The starting design was a 69-residue minibinder, with three helices and a long, aspartate-rich loop between the second and third. Its target was an HTH TetR-type domain-containing protein from Bacillota.

Target sequence: MPKVNHEYVIRKKSSIIEAALSVCKVKPLYEITMKDIINASGLSQGGIYRYYSDLDEILVAVINQSNSNVEYTQEIDAIIDNSNSPKETIENLFTFLGEYIKENLSTVGKIQFELTIIFANNPERQKKMLSNITENESGQYLIERLFSTIHEGISNGSFKPVVSLEDLFPFIMTSIDGIVRDVVLQKCYGMFQNEEKQLDEIRLMDTLCKSVLLFLGSK

Starting binder sequence: MSPEQIRALLRALKRYLRAVNGFPSFFDFMLPGDDDDDDDDDDDDDDREERVEKAISEYPSAVKDFLSS

In silico complex, binder last:
Amino acid sequence: MPKVNHEYVIRKKSSIIEAALSVCKVKPLYEITMKDIINASGLSQGGIYRYYSDLDEILVAVINQSNSNVEYTQEIDAIIDNSNSPKETIENLFTFLGEYIKENLSTVGKIQFELTIIFANNPERQKKMLSNITENESGQYLIERLFSTIHEGISNGSFKPVVSLEDLFPFIMTSIDGIVRDVVLQKCYGMFQNEEKQLDEIRLMDTLCKSVLLFLGSK
Amino acid sequence: MSPEQIRALLRALKRYLRAVNGFPSFFDFMLPGDDDDDDDDDDDDDDREERVEKAISEYPSAVKDFLSS
């Protein structure tokens, strides 16, 4: 009976993913075991191992479900359609990115950050897990539209860069990474939490946007 | 510029950042992967050094292609 239909499998996998999220909310990944997830799920050991052979498979499934549940392509298109210039498009895309980070630094965001630390010390684990993680199509689309807008502005003369693009592009990506890292550290790891003095990812993204537009030679 | 051309730049940027940073980061989840990165070969030090040098040398060309398209 439990192995009979596709809908049952989806519901079981979803319940395991929800159990994993509940454990990840209260424990760092390096402390989590399959036993923790089994206990949180209310399923038998056999019930979980039927679907997932180890913790990494479950974490991949958590990330893949999050990637499939997030559909921002239409919102990104609406931003671009309602923008009147490459400058305005850049501004609105950075605002959207800040709001995305603010609203999605949930347990999945914590998992993704902690994985970067784990991967730094275990490149073979990185290779295996990343090869099984589906692409974040909406996030990639956001970045693709950002860079295509930079190209458009340069092509039509709206942007006249005053720095090398070889330097600007890494600056954009590493700056976003630094903002995300510091917000995750502040929000997810407890000891730095101060509700009145929290970093404002919206304002940080706005400031980064202003810097990028200055370097692009936009007004 | 086509979406494929933008993705080619972004893949080159991702490989470049990985080569010079050496530390995985948030952009491992936001930039497009290369399907050929799943090479299941040996990961000895010579192959890694060669991949790093290639990523560093190819990135300026990808930026040049971006500007010229």

Every structure and binding outcome here is a prediction, with no affinity measurement behind it.

The binder's first helix laid Ile6, Leu9, Leu10 and Leu13 across a largely hydrophobic target surface around Phe147, Phe169 and Met173. Its short second helix reached the target's Gln112, Met173 and Asp177, while its third lay along the target's Leu165 and Glu166. Below, all replacements are in the binder, and all residues numbered above 69 are the target's.

## Trial 1: positions 30, 31 and 38

Leucine in place of Met30, tyrosine in place of Leu31 and isoleucine in place of Asp38 gave a predicted gain. Met30, in the second helix, had touched the target's Gly139. Leucine also reached Asn136, Gln140 and Ile143, and hydrogen-bonded to Gln140 through its backbone. Tyr31, in the loop, left Met173 for Gln140 and a hydrogen bond with Glu144, a pairing suited to its hydroxyl. Position 38 made no lasting contact either way. The new contacts plausibly explained the gain, though no replacement was tested alone. All three entered the working design.

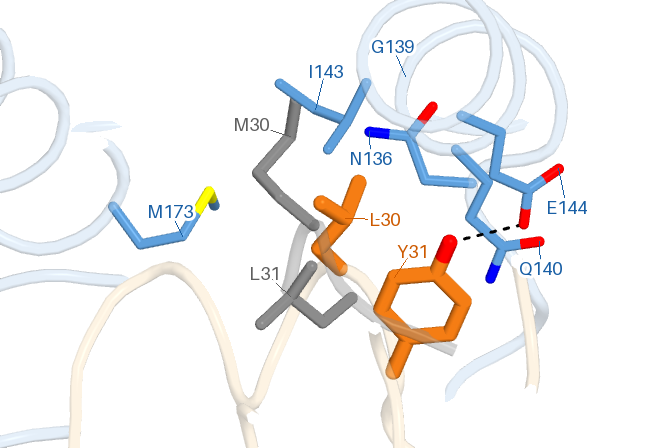
Leucine in place of Met30 and tyrosine in place of Leu31 near the target's Gln140, Glu144 and Met173, with old side chains gray, new ones orange and target residues blue. Here and below, any dashes link polar atoms that lie close in one sampled model; a bond that most other predictions lack is treated as absent in the text.

## Trial 2: positions 10, 26 and 27

Valine in place of Leu10, isoleucine in place of Phe26 and leucine in place of Phe27 were computed to be neutral, and were not kept. Val10 still met the target's Ile143 and Phe147, though not Glu144, and Leu27 retained Met173. Ile26 lost the ring's broad contact with Gly109, Gln112, Phe113, Val180 and Arg181, but preserved the backbone hydrogen bond to Asp177. Smaller hydrophobic side chains apparently sufficed.

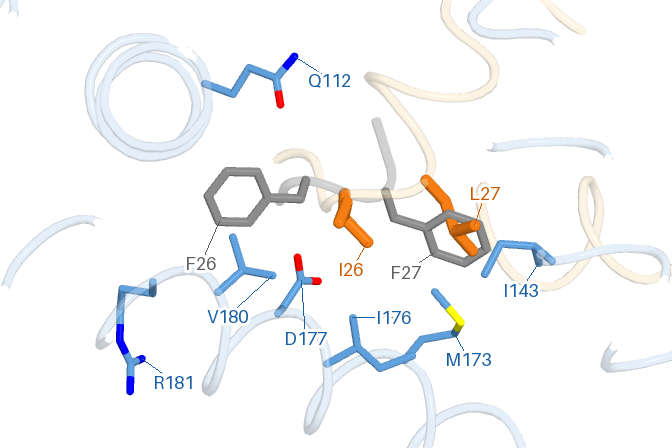
Isoleucine in place of Phe26 and leucine in place of Phe27, with the target's Met173, Asp177 and Val180.

## Trial 3: positions 26 and 60

Predicted binding held level with isoleucine in place of Phe26 and lysine in place of Pro60. Ile26 again covered less surface while keeping its backbone bond to the target's Asp177. Lys60, in the third helix, touched Glu166 as proline had, without forming a salt bridge. The working design stayed as it was.

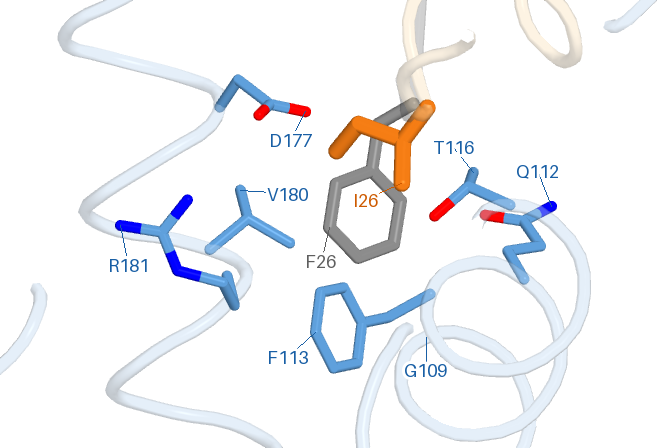
Isoleucine in place of Phe26, with the target's Phe113, Asp177, Val180 and Arg181.

## Trial 4: positions 9, 39 and 40

Methionine in place of Leu9, with glutamine in place of both Asp39 and Asp40, was expected neither to help nor to hurt. The flexible Met9 reached the target's Phe147 as well as Phe169. In the loop, Gln39 traded a salt bridge with Lys127 for contact with Pro123, while Gln40 hydrogen-bonded to Lys127. These exchanges may have balanced out, and none was retained.

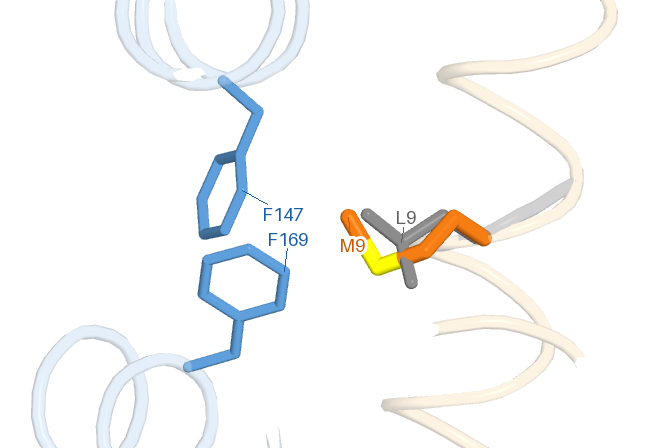
Methionine in place of Leu9, beside the target's Phe147 and Phe169.

## Trial 5: positions 28 and 40

Serine in place of Asp28 and glycine in place of Asp40 left predicted affinity about the same, and were dropped. Asp28, in the second helix, had only grazed the target's Gln126 and Leu130, and serine still brushed Leu130. Gly40 lost a faint contact with Lys127. There was probably little to lose at either position.

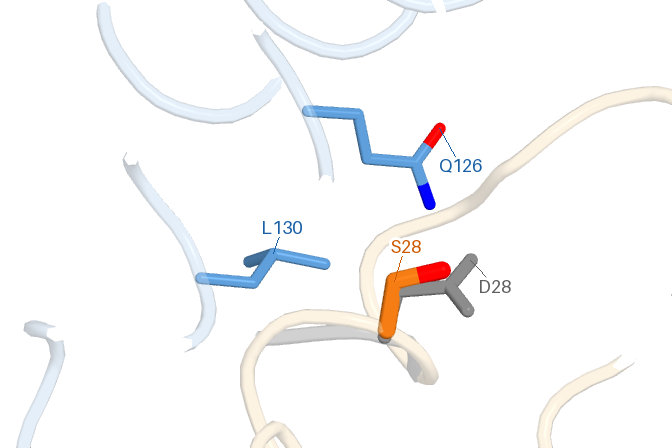
Serine in place of Asp28, near the target's Gln126 and Leu130.

## Trial 6: positions 40 and 59

No predicted change followed from glutamate in place of Asp40 and phenylalanine in place of Tyr59. The longer acid formed a salt bridge with the target's Lys127. Phe59, in the third helix, lacked the hydroxyl that had bonded to the Glu166 backbone, but its ring stayed against Glu166 and Pro170 and added Phe169. Neither was adopted.

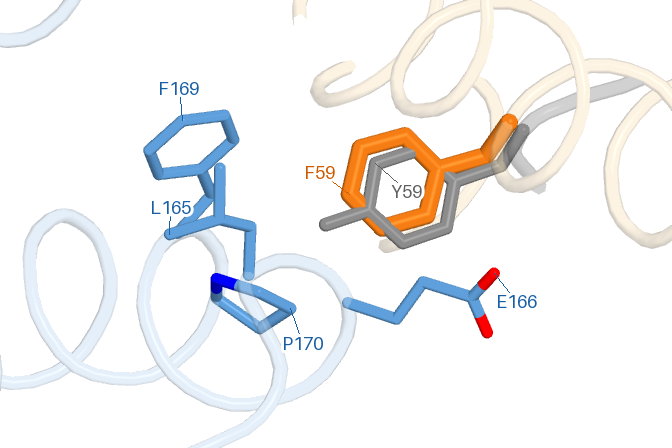
Phenylalanine in place of Tyr59, with the target's Glu166, Phe169 and Pro170.

## Trial 7: positions 35 and 60

Asparagine in place of Asp35 and lysine in place of Pro60 were predicted to boost binding. The previously unengaged loop position 35 now rested against the target's Leu130, perhaps because a neutral amide is easier to place beside a hydrophobic residue than a charge is. Lys60 this time formed a salt bridge with Glu166. Elsewhere, the binder's Leu13, Tyr16 and Asp28 picked up Met173, Pro170 and Leu130, respectively. Since lysine had brought no predicted gain alongside Ile26 in trial 3, it could not be credited alone. Both replacements joined the working design.

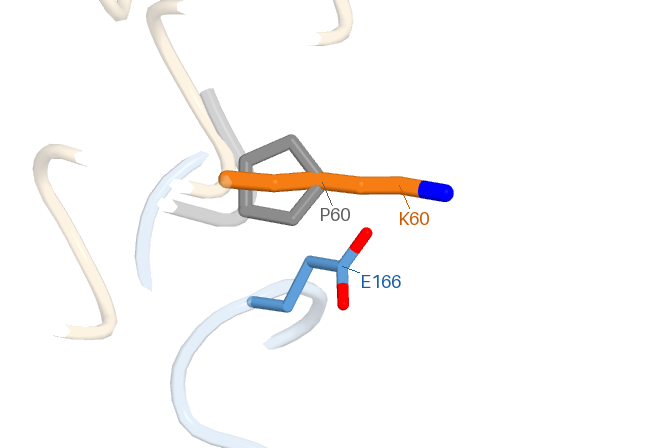
Lysine in place of Pro60, beside the target's Glu166.

## Trial 8: positions 21 and 23

With threonine in place of Asn21 and histidine in place of Phe23, computed binding hardly moved. Position 21 stayed clear of the target. His23, in the loop after the first helix, kept the target's Ala120 but lost Ile117, so a more polar ring seemed tolerable. The pair was set aside.

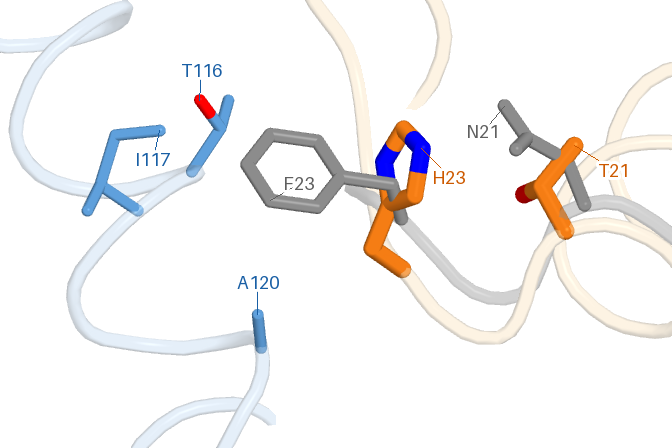
Histidine in place of Phe23 and threonine in place of Asn21, with the target's Ile117 and Ala120.

## Trial 9: positions 13, 18 and 69

Proline in place of Leu13, glutamate in place of Arg18 and alanine in place of Ser69 produced a large predicted loss, and were discarded. Leu13 had nestled against the target's Phe169, Pro170 and Met173, and proline held none of them. Lacking a backbone amide hydrogen, proline may also have disrupted the first helix, making it the likeliest cause. Glu18 lost only glancing contacts with Gln126 and Leu130, while the terminal Ala69 settled against His151.

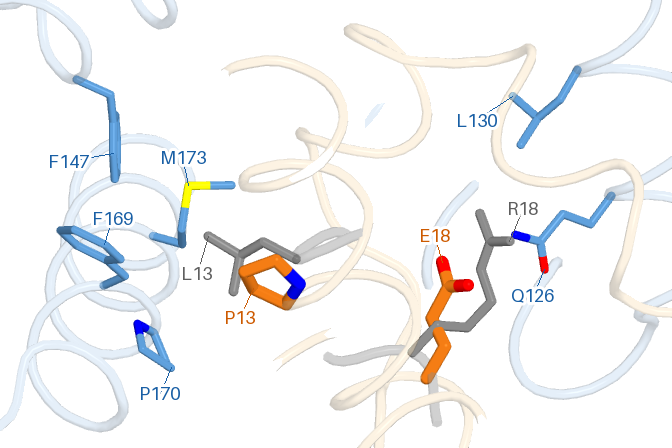
Proline in place of Leu13 and glutamate in place of Arg18, with the target's Leu130, Phe169, Pro170 and Met173.

## Trial 10: positions 41 and 59

Leucine in place of Asp41 and phenylalanine in place of Tyr59 made no appreciable difference to predicted binding. Leu41 still touched the target's Glu124, without the clash of like charges. Phe59 again exchanged its hydrogen bond for contact with Phe169, and the binder's Lys60 lost its salt bridge. Any relief from repulsion may have been offset, and the working design was unchanged.

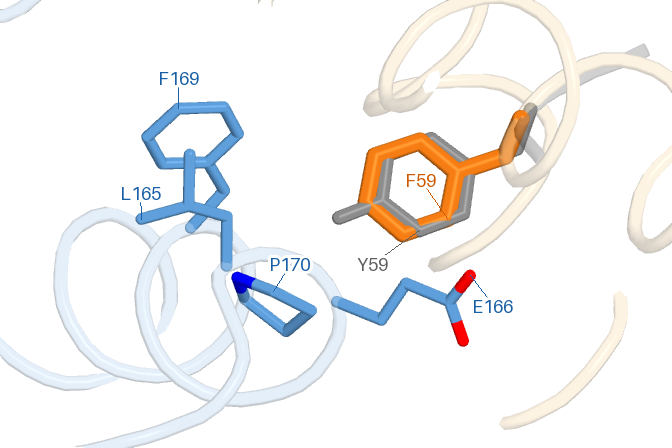
Phenylalanine in place of Tyr59, near the target's Leu165, Glu166 and Phe169.

## Trial 11: positions 23 and 31

Isoleucine in place of Phe23 and leucine in place of Tyr31 were expected to reduce affinity, so neither was kept. Ile23 fell away from the target's Ile117 and Ala120. Leu31 returned to Met173, as in the starting design, giving up Gln140 and the hydrogen bond to Glu144. This supported a role for Tyr31, although losing the ring at position 23 could have mattered too.

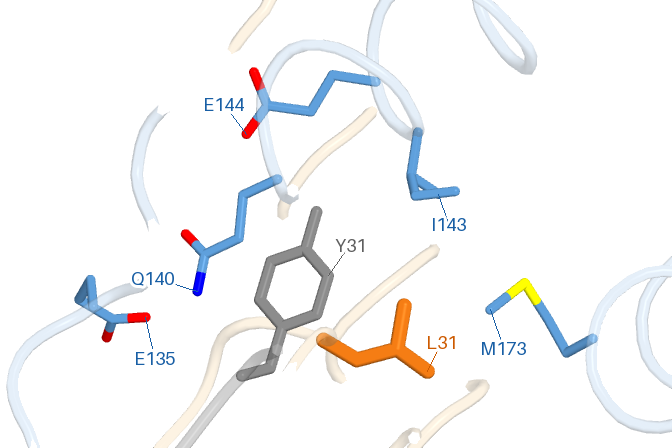
Leucine in place of Tyr31, with the target's Gln140, Glu144 and Met173.

## Trial 12: positions 6 and 38

Aspartate in place of Ile6 and alanine in place of Ile38 were computed to be unfavorable. Asp6 lost the target's Phe147 and Ser148 and remained beside Glu144, probably a poor neighbor for another acid. Ile38 had by now come to lie against Pro123, Gln126 and Lys127, whereas the small alanine only skimmed Lys127. Either change could have been responsible, and both isoleucines stayed.

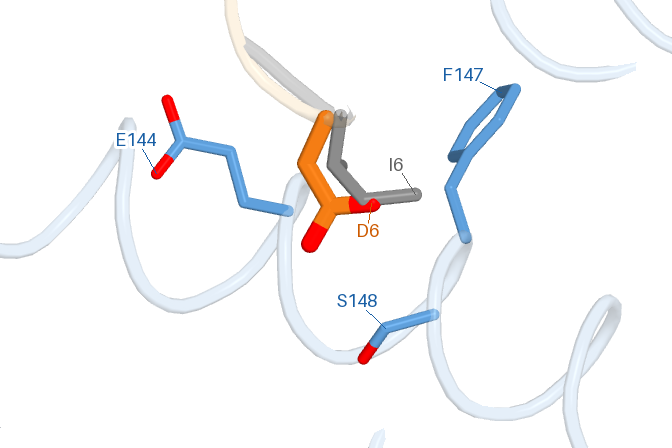
Aspartate in place of Ile6, with the target's Glu144, Phe147 and Ser148.

## Trial 13: positions 6, 11 and 39

Valine in place of Ile6, methionine in place of Arg11 and asparagine in place of Asp39 yielded no predicted gain or loss, and were not adopted. Like aspartate, Val6 missed the target's Phe147, but it kept Ser148 and put no charge beside Glu144. Met11 gave up a salt bridge with Glu135, while position 39 remained at the fringe of Pro123. The Phe147 contact and that salt bridge both appeared dispensable.

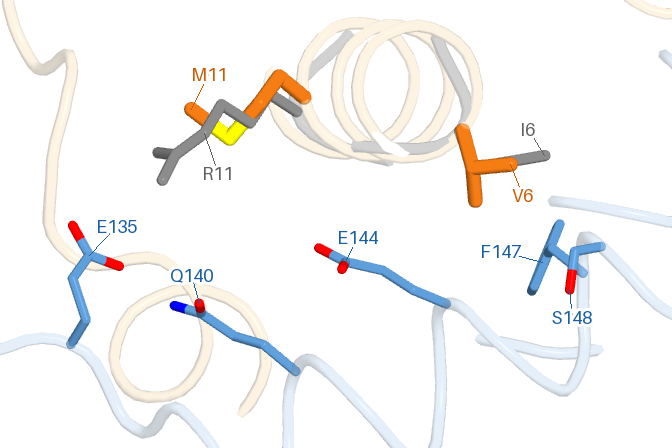
Valine in place of Ile6 and methionine in place of Arg11, with the target's Glu135, Glu144 and Phe147.

## Trial 14: positions 10, 44 and 64

Expected affinity was essentially unchanged by valine in place of Leu10, threonine in place of Asp44 and alanine in place of Lys64. Val10 again held the target's Ile143 and Phe147, and the binder's Leu13 gained Phe147, possibly compensating for the shorter side chain. Positions 44 and 64 lay off the interface. Nothing was carried forward.

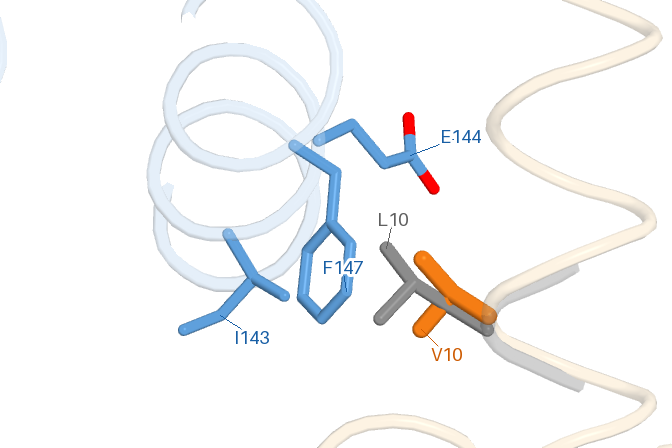
Valine in place of Leu10, with the target's Ile143, Glu144 and Phe147.

## Trial 15: positions 11, 66 and 67

Phenylalanine in place of Arg11, tyrosine in place of Phe66 and aspartate in place of Leu67 came out even in predicted binding, and were not retained. Phe11 lost the salt bridge to the target's Glu135, but the binder's Arg7 took it up. Tyr66 left Ile150, stayed against His151, Leu165 and Phe169, and added hydrogen bonds to the backbone of Phe147 and His151. Asp67 still touched Leu165, perhaps tolerated because a charge near the chain's end can stay solvated.

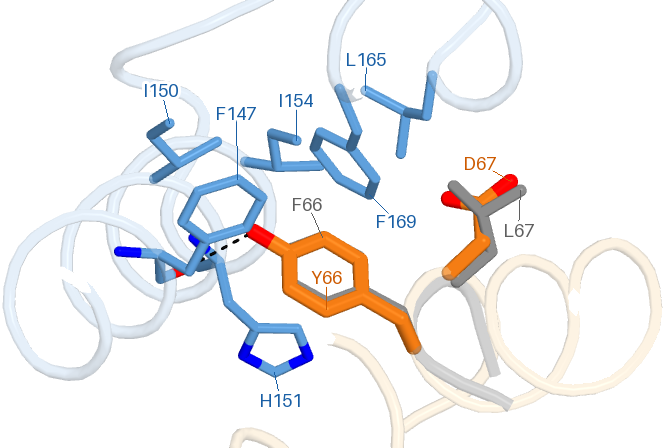
Tyrosine in place of Phe66 and aspartate in place of Leu67, with the target's Phe147, His151 and Leu165.

## Trial 16: positions 17, 33 and 63

Phenylalanine in place of Leu17, asparagine in place of Gly33 and tyrosine in place of Val63 were predicted to diminish binding sharply, and were rejected. Local contacts did not explain this. Phe17 kept the target's Thr174, Asn33 hydrogen-bonded to Glu135, and Tyr63 added Phe169 and a bond to the Glu166 backbone. However, the binder's Asp28 and Asn35 lost Leu130, and Pro32 lost Glu135. Bulkier helix residues, or the loss of a flexible glycine, may have strained the overall fit.

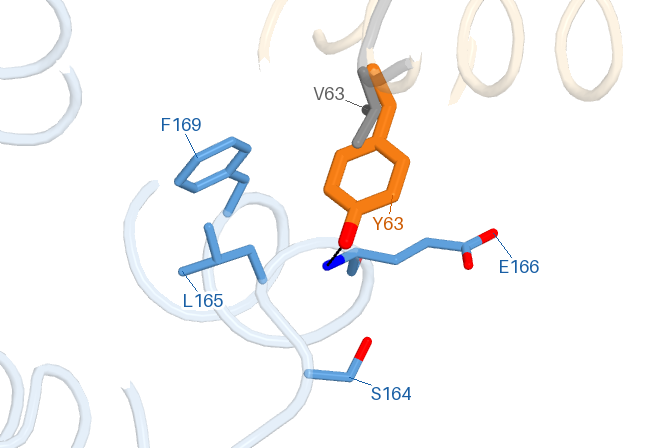
Tyrosine in place of Val63, with the target's Leu165, Glu166 and Phe169.

## The final design and the target's preferences

The best design overall came from trial 7 and carried Leu30, Tyr31, Asn35, Ile38 and Lys60. It showed a large predicted gain over the start, with a confidently modelled interface.

Final binder sequence: MSPEQIRALLRALKRYLRAVNGFPSFFDFLYPGDNDDIDDDDDDDDDREERVEKAISEYKSAVKDFLSS

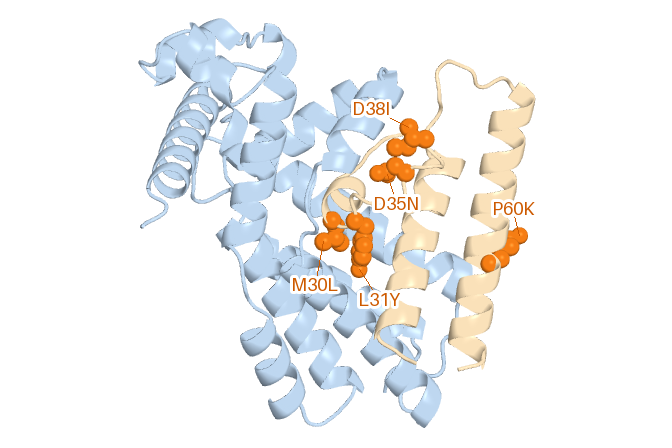
The final complex, with the target pale blue, the binder pale orange and the side chains that differ from the start as orange spheres.

The predictions favored hydrophobic side chains at binder positions 6, 9, 10 and 13, facing the target's surface around Phe147, Phe169 and Met173, with valine tolerated at 6 and 10. Positions 26 and 27 accepted aromatic or aliphatic residues, and 26 consistently kept its backbone bond to Asp177. Either phenylalanine or tyrosine served at 59 and 66.

Around this core, they favored Leu30 and Tyr31 by the target's Gln140 and Glu144, Asn35 by Leu130, Ile38 by Pro123 and Lys127, and Lys60 opposite Glu166, though each arrived with other replacements. A ring at position 23 preserved contact with Ala120. Changes to the loop's acids at 39 to 41, or to Arg11, made little predicted difference.

The combinations to avoid, by these predictions, were those placing proline at 13, pairing an acid at 6 with a trimmed 38, removing the rings at both 23 and 31, or enlarging 17, 33 and 63 together.